# Nanobody swaps against a TfoX N-terminal domain

The target is a bacterial TfoX N-terminal domain-containing protein.

Target sequence: MSRQFADHICDVLSPLGPVTARAMFGGFGIYLDGLMFGLIAWDTLFLKADDGNRAMFEDAGAARFKPWEDRPMTMPYWEVPADVLEDGAQLCAWGRAAFDAALRTRKPKSKRTGKGRR

Starting nanobody, numbered sequentially like the target: QVQLQESGGGLVQAGGSLRLSCTASGRIDSNFIIGWFRQAPGKDREFVAAIIWSNGRTDNAGSVKGRFTISRDNAKNTVYLQMNSLKPEDTAVYYCAASVWYFLFDENEIDYWGQGTQVTVSS

Modelled complex:
């Protein structure tokens, strides 16, 4: 895994705020404000999408991240097109849309402890 | 439909050891990543260690590398966290967590959480 690529992505995305990369098993998670909105696997950047920003990836013909080649499941992270990666302003726009998607789809904390609030 | 139950927490002197266990009820798929997060009072929850169920590959947070070891026992559907050389800053509630689909082990992508077990390290 290339730390240099992860560092580059964080630098390009710095207009969003203090974007960081955390190493994990097969890659890096890309974070802002403690919230993962992107990931790097196989030296490829993927960004979070939901219904609010999915069309930009579909229109570009981007593939959805598949962590396992031999299984049908996918994660809601989509490959960033090369022309977007090469354009810092575009990457920041897509990154902001991805962060907004991550905020919209953030799992509630109540799942981890059972619910005291009703 | 997986439930995770932690055990092994407690009070221990600095420099001591504890072993946490996390037993899964239900089916553990080969894709599962199972591991531990912890949360100290007043701090954000942080990653501690994780293991890929199918092949036993592990990852540890830098703060615990060399002191904590994660392992698994397939026959018992159990993941262990061996915690050695404990320090007061290791005091936290430790949560077992499982992700069913992904190589990444991130708090917001976790599918199953345990209830947590308190670890307190006195000086």
């Amino acid at each position: 895994m290339s730390r240099q690529f992860a560092d580059h992505i964080c630098d390009v995305l710095s207009p969003l705020g203090p974007v960081t990369a955390r190493a994990m098993f097969g890659g890096f998670g890309i974070y802002l404000d403690g919230l993962m909105f992107g990931l790097i696997a196989w030296d490829t950047l993927f960004l979070k999408a939901d219904d609010g920003n999915r069309a930009m990836f579909e229109d570009a013909g981007a593939a959805r991240f598949k962590p396992w080649e031999d299984r049908p499941m996918t994660m809601p992270y989509w490959e960033v097109p090369a022309d977007v990666l090469e354009d810092g302003a575009q990457l920041c726009a897509w990154g902001r849309a991805a962060f907004d998607a991550a905020l919209r789809t953030r799992k509630p904390k109540s799942k981890r402890t059972g619910k005291g609030r009703r | 439909q997986v439930q995770l139950q932690e055990s092994g927490g407690g009070l221990v002197q600095a420099g001591g050891s504890l072993r946490l266990s996390c037993t899964a009820s239900g089916r553990i798929d080969s894709n599962f990543i199972i591991g531990w997060f912890r949360q100290a009072p007043g701090k954000d929850r942080e990653f501690v260690a994780a293991i890929i169920w199918s092949n036993g590959r592990t990852d540890n947070a830098g703060s615990v590398k060399g002191r904590f070891t994660i392992s698994r026992d397939n026959a018992k559907n159990t993941v262990y966290l061996q915690m050695n050389s404990l320090k007061p800053e290791d005091t936290a509630v430790y949560y077992c967590a499982a992700s069913v689909w992904y190589f990444l082990f991130d708090e917001n992508e976790i599918d199953y959480w345990g209830q947590g077990t308190q670890v307190t390290v006195s000086s």

All structures and binding outcomes here are computed predictions, not measurements.

## I33T/N108K

What happens with I33T in CDR1 and N108K in CDR3?

Predicted affinity is lower, so the starting design remains the parent sequence. There, I33 rests against target F25 and N108 against target L35. The variant cannot be placed reliably. Either a weakened greasy contact or the added positive charge could be responsible.

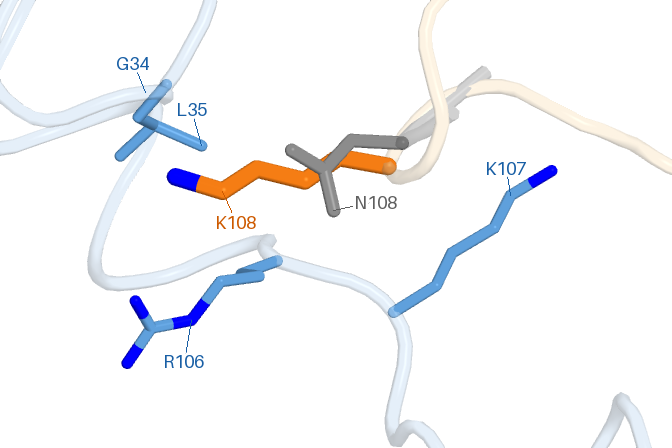
N108K overlaid on the parent's pose near target L35, R106 and K107, with the old side chain gray, the new one orange and the target blue. Here and below, any dashes link polar atoms that lie close in one sampled model; the discussion ignores those that don't recur across predictions.

## D59I

How does D59I in CDR2 fare?

It lowers predicted affinity and is dropped. D59 lies against target F25, and the isoleucine variant has no dependable pose. Simply adding hydrophobicity beside this ring does not appear to help.

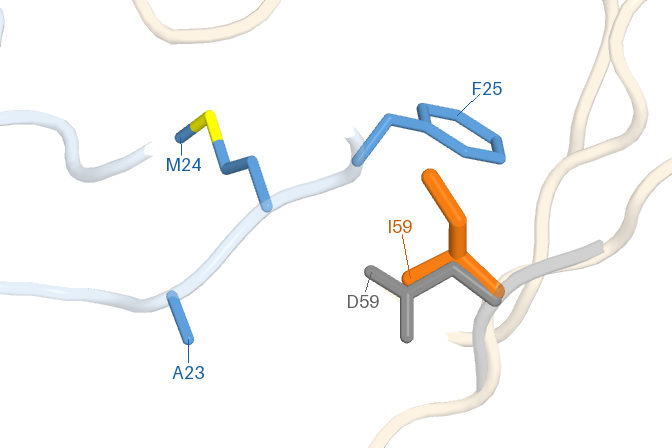
D59I overlaid on the parent's pose near target A23, M24 and F25.

## W101Y

What does W101Y do in CDR3?

Predicted affinity hardly changes, and the parent sequence stays. The pose shifts, with Y101 meeting target M75 where W101 met M73. Binder N108 gains a hydrogen bond to the target's G34 backbone, while binder E109 loses one to target Y77, so gains and losses may cancel.

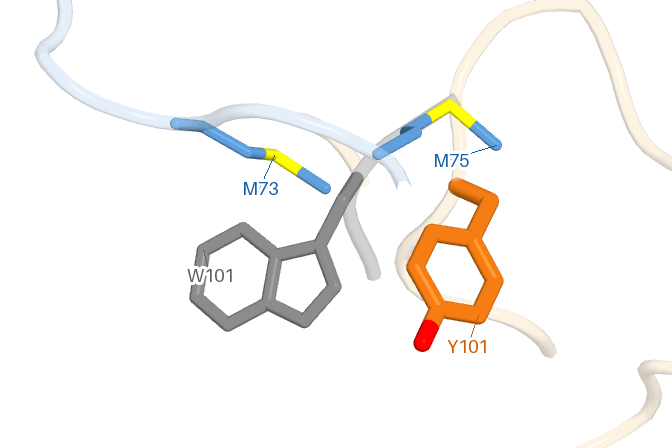
W101Y with target M73 and M75.

## D106K

What follows from the CDR3 charge reversal D106K?

Predicted affinity falls, and the swap is discarded. D106 hydrogen-bonds to target Y31 and nestles against Y31 and M36. Lysine is longer and cannot accept that bond, which may explain why the variant finds no convincing pose.

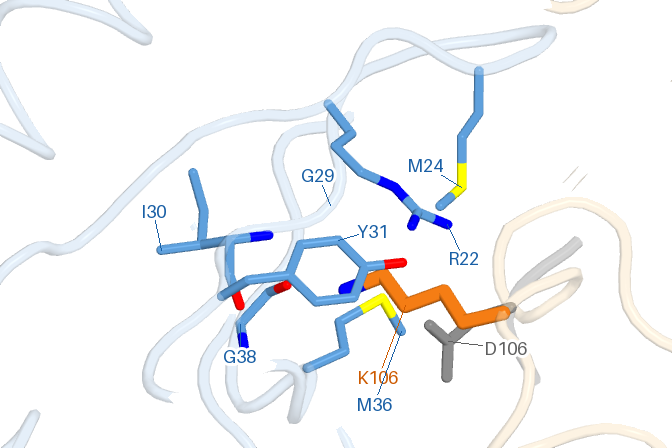
D106K overlaid on the parent's pose near target R22, Y31 and M36.

## S30I/T58R

How do S30I in CDR1 and T58R in CDR2 compare with the parent sequence?

Predicted affinity is about the same, and neither is kept. I30 gives up serine's hydrogen bond to target R71, while residue 58 only grazes target F25 either way. That bond seems dispensable, though a new contact between binder F103 and target L39 may compensate.

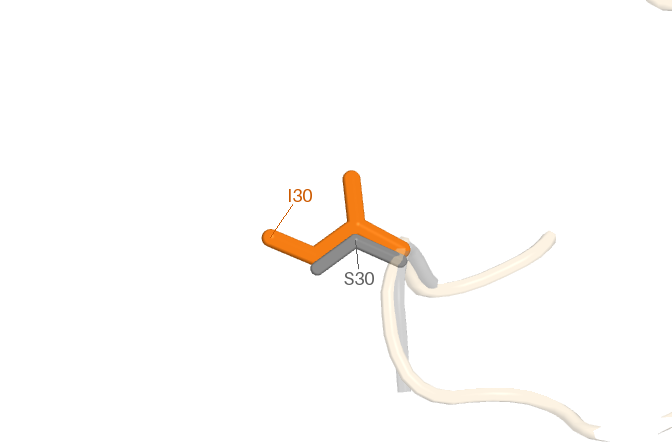
S30I with the old binder overlaid on the new pose and no target residue near enough to draw.

## Y102R/I110V/D111N

What comes of Y102R, I110V and D111N together in CDR3?

Predicted affinity is higher, and this variant becomes the parent sequence. Y102 only brushed target P67, whereas R102 lies against target W68, a pairing that can suit arginine's flat, charged tip. N111 loses aspartate's salt bridge to target K107, but the V110 backbone now hydrogen-bonds to that lysine. Framework D44 also pairs with target K109. No single swap can be credited.

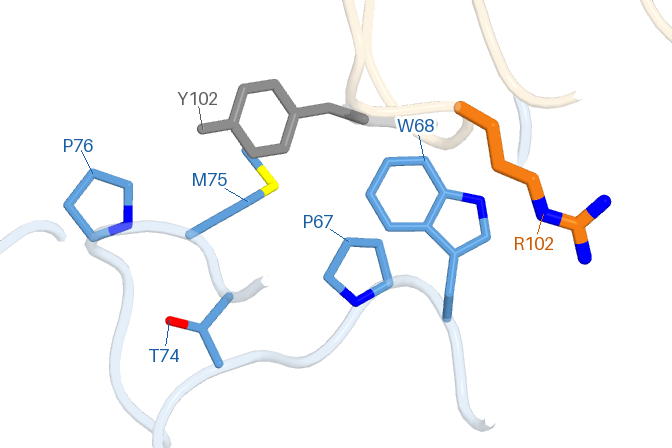
Y102R with target P67, W68 and M75.

## F103L/L104F

What if neighboring CDR3 residues trade side chains, as in F103L/L104F?

Predicted affinity rises, and both swaps are carried forward. L103 keeps phenylalanine's contacts with target G26, W42 and P67 and adds backbone hydrogen bonds to F25 and G26. L104 touched target M24, M36 and L39; F104 leaves M36 but also reaches G26, G27, F28 and F65. The ring plausibly fills this hydrophobic patch better while its smaller neighbor lets the backbones approach.

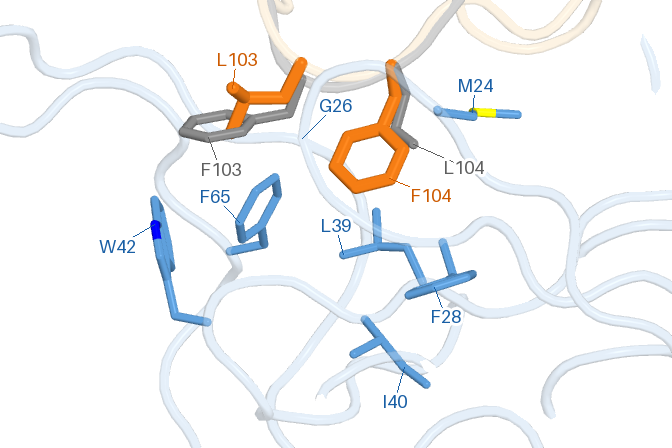
F103L/L104F with target M24, G26, F28, L39, W42 and F65.

## D29G/D59P/L103P

What is the effect of D29G, D59P and L103P, one in each CDR?

Predicted affinity is far lower, so the parent sequence stands. In it, D29 and D59 form salt bridges with target R71 and R22, respectively, and L103 bonds to the target backbone. Glycine and proline carry no charge, and proline cannot donate a backbone hydrogen bond. Any of these changes might underlie the uncertain pose.

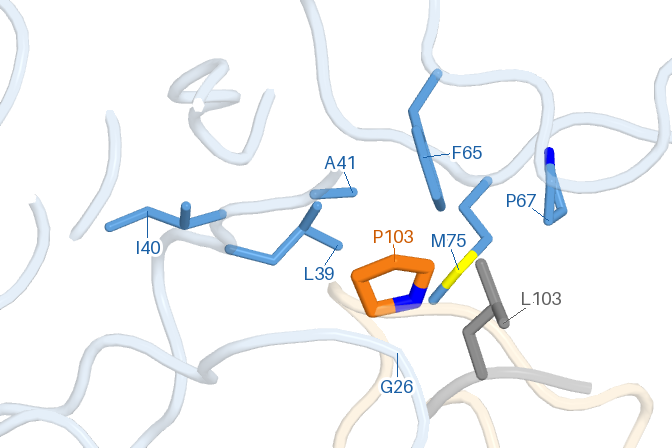
L103P overlaid on the parent's pose near target G26, F65 and P67.

## I52D

How does the design respond to I52D in CDR2?

Predicted affinity holds roughly level, and the swap is not adopted. Aspartate touches target F25 as isoleucine does, suggesting that this edge of the contact need not be hydrophobic.

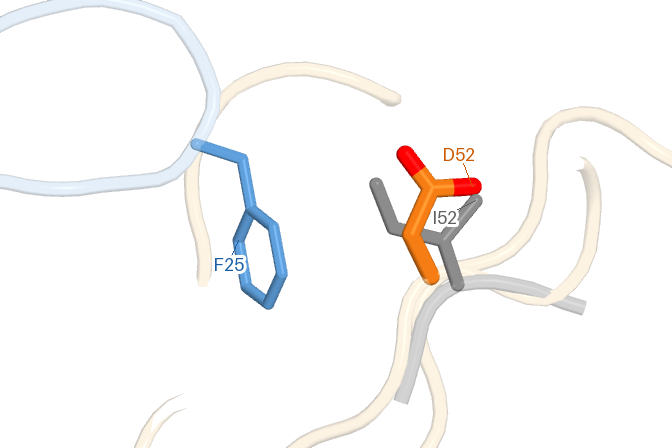
I52D with target F25.

## T58S/V100A/N108R

Where do T58S in CDR2 and V100A and N108R in CDR3 leave the design?

With much lower predicted affinity, so all are dropped. In the parent sequence, T58 skims target F25, the V100 backbone bonds to target W68, and N108 bonds to the backbone of target K107. The variant has no reliable placement. Arginine might be repelled by target R106 and K107, as might the earlier lysine at 108, but neither was tested alone.

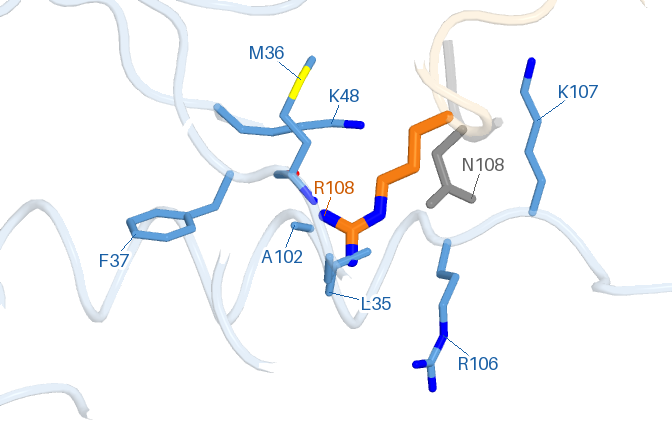
N108R overlaid on the parent's pose near target L35, K48, R106 and K107.

## A50R

What does A50R in CDR2 bring?

A steep fall in predicted affinity, leaving the parent sequence unchanged. The small methyl group of A50 sits against target F25. Arginine probably crowds that ring, and no trustworthy pose emerges.

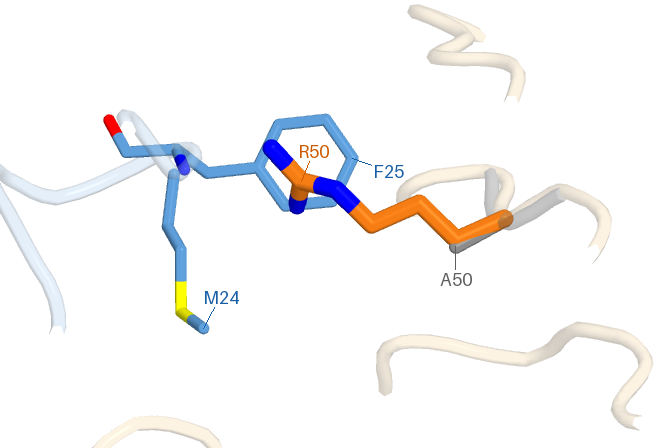
A50R overlaid on the parent's pose near target M24 and F25.

## W101N

How does W101N in CDR3 turn out?

Predicted affinity is higher, making this the new parent sequence. N101 retains tryptophan's contacts with target P67, M73 and M75 but not T74, and binder R102 loses a hydrogen bond to the P67 backbone. These contacts do not explain the gain, though a large ring seems unnecessary here.

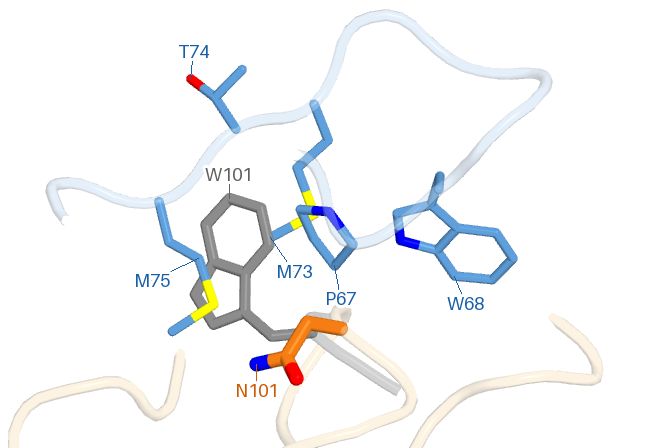
W101N with target P67, M73, T74 and M75.

## W53L

What happens with W53L in CDR2?

The swap raises predicted affinity and is kept. Neither side chain touches the target consistently, but binder R57 and R102 regain hydrogen bonds to the backbones of target F25 and P67, respectively. The effect is probably indirect, perhaps through how the loops settle.

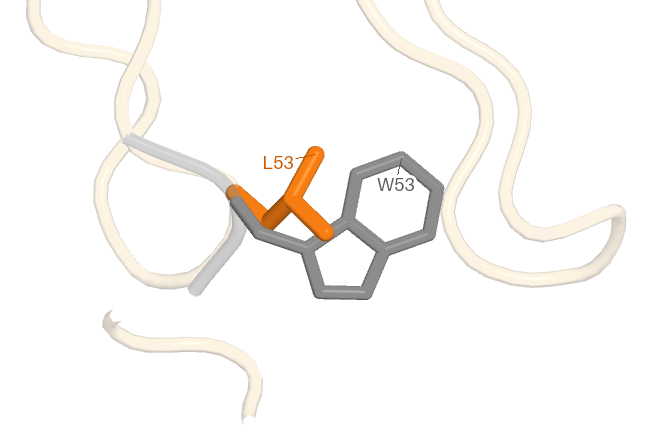
W53L, with no target residue near enough to draw.

## F104I

How does F104I in CDR3 compare?

Predicted affinity is much lower, and phenylalanine stays. I104 still meets target M24 and F28 and picks up M36, but loses G26, G27, L39 and F65. Binder R102's bond to the P67 backbone also disappears. Hydrophobicity alone seems insufficient without the ring's breadth.

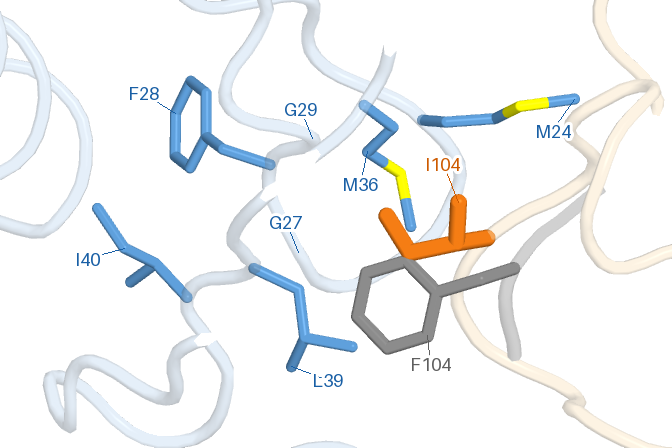
F104I with target M24, G27, F28, M36 and L39.

## R57I/L103T/F104L

What results from R57I in CDR2 with L103T and F104L in CDR3?

Predicted affinity drops sharply, and the parent sequence is retained. The variant cannot be docked with confidence. Isoleucine cannot make R57's side-chain hydrogen bond to the target F25 backbone, threonine offers target F65 and P67 less nonpolar surface, and leucine lacks F104's reach. Their separate contributions are unknown.

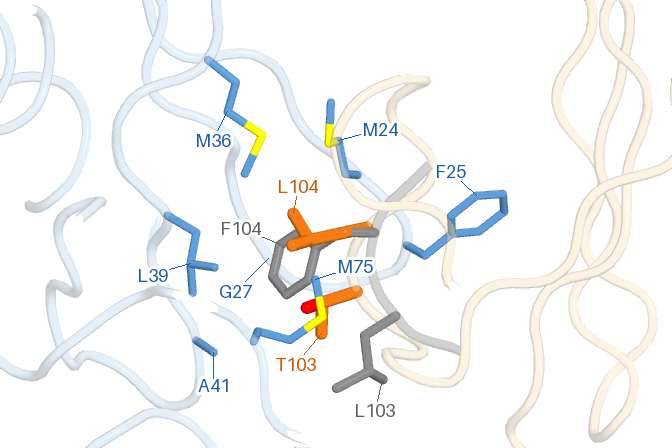
L103T and F104L overlaid on the parent's pose near target M24, F25, L39 and M75.

## A50Y

What does A50Y do in CDR2?

It gives far lower predicted affinity and is set aside. Alanine's contact with target F25 gives way to an unresolved pose. Since tyrosine and arginine fare alike despite their different chemistry, size is the likely problem.

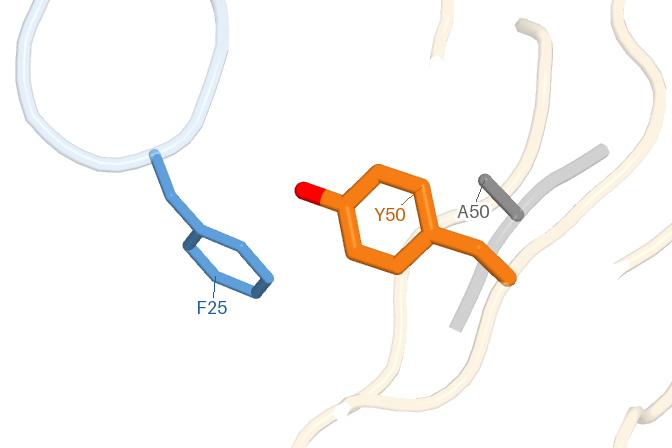
A50Y overlaid on the parent's pose near target F25.

## What the target wants

The best design carries W53L/W101N/Y102R/F103L/L104F/I110V/D111N. Its modelled interface is confident, and its predicted affinity is far higher than at the start.

Final sequence: QVQLQESGGGLVQAGGSLRLSCTASGRIDSNFIIGWFRQAPGKDREFVAAIILSNGRTDNAGSVKGRFTISRDNAKNTVYLQMNSLKPEDTAVYYCAASVNRLFFDENEVNYWGQGTQVTVSS

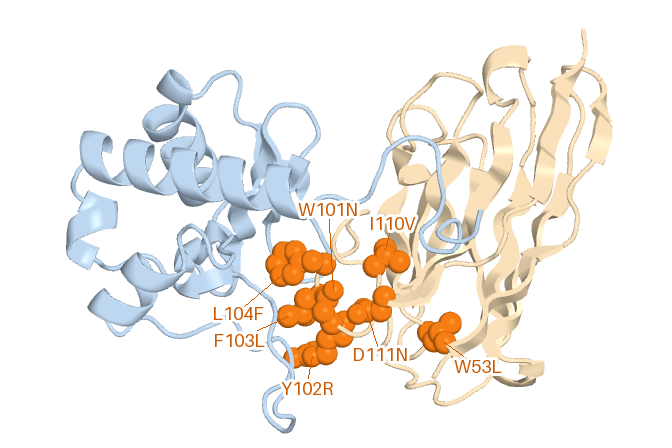
The final complex, with the target pale blue, the binder pale orange and the changed side chains as orange spheres.

The predictions favor a CDR3 that places F104 on the target's hydrophobic patch of M24, F28, L39 and F65, with L103 beside it bonding to the backbone of target F25 and G26. They also favor a short-chain acid at binder 106 facing target Y31, asparagine over tryptophan at 101, and leucine over tryptophan at 53.

Target F25 is cradled by binder I33, A50, I52, R57 and D59. Position 50 appears to need a small side chain, while 52 tolerates aspartate. Binder R102 against target W68, and binder D29, D44 and E109 paired respectively with target R71, K109 and K48, complete the modelled interface, though none was tested alone.

The predictions argue against bulk at binder 50, isoleucine at 59 or 104, and lysine at 106. With less certainty, because these came in combinations, they also discourage proline at 59 or 103 and positive charge at 108.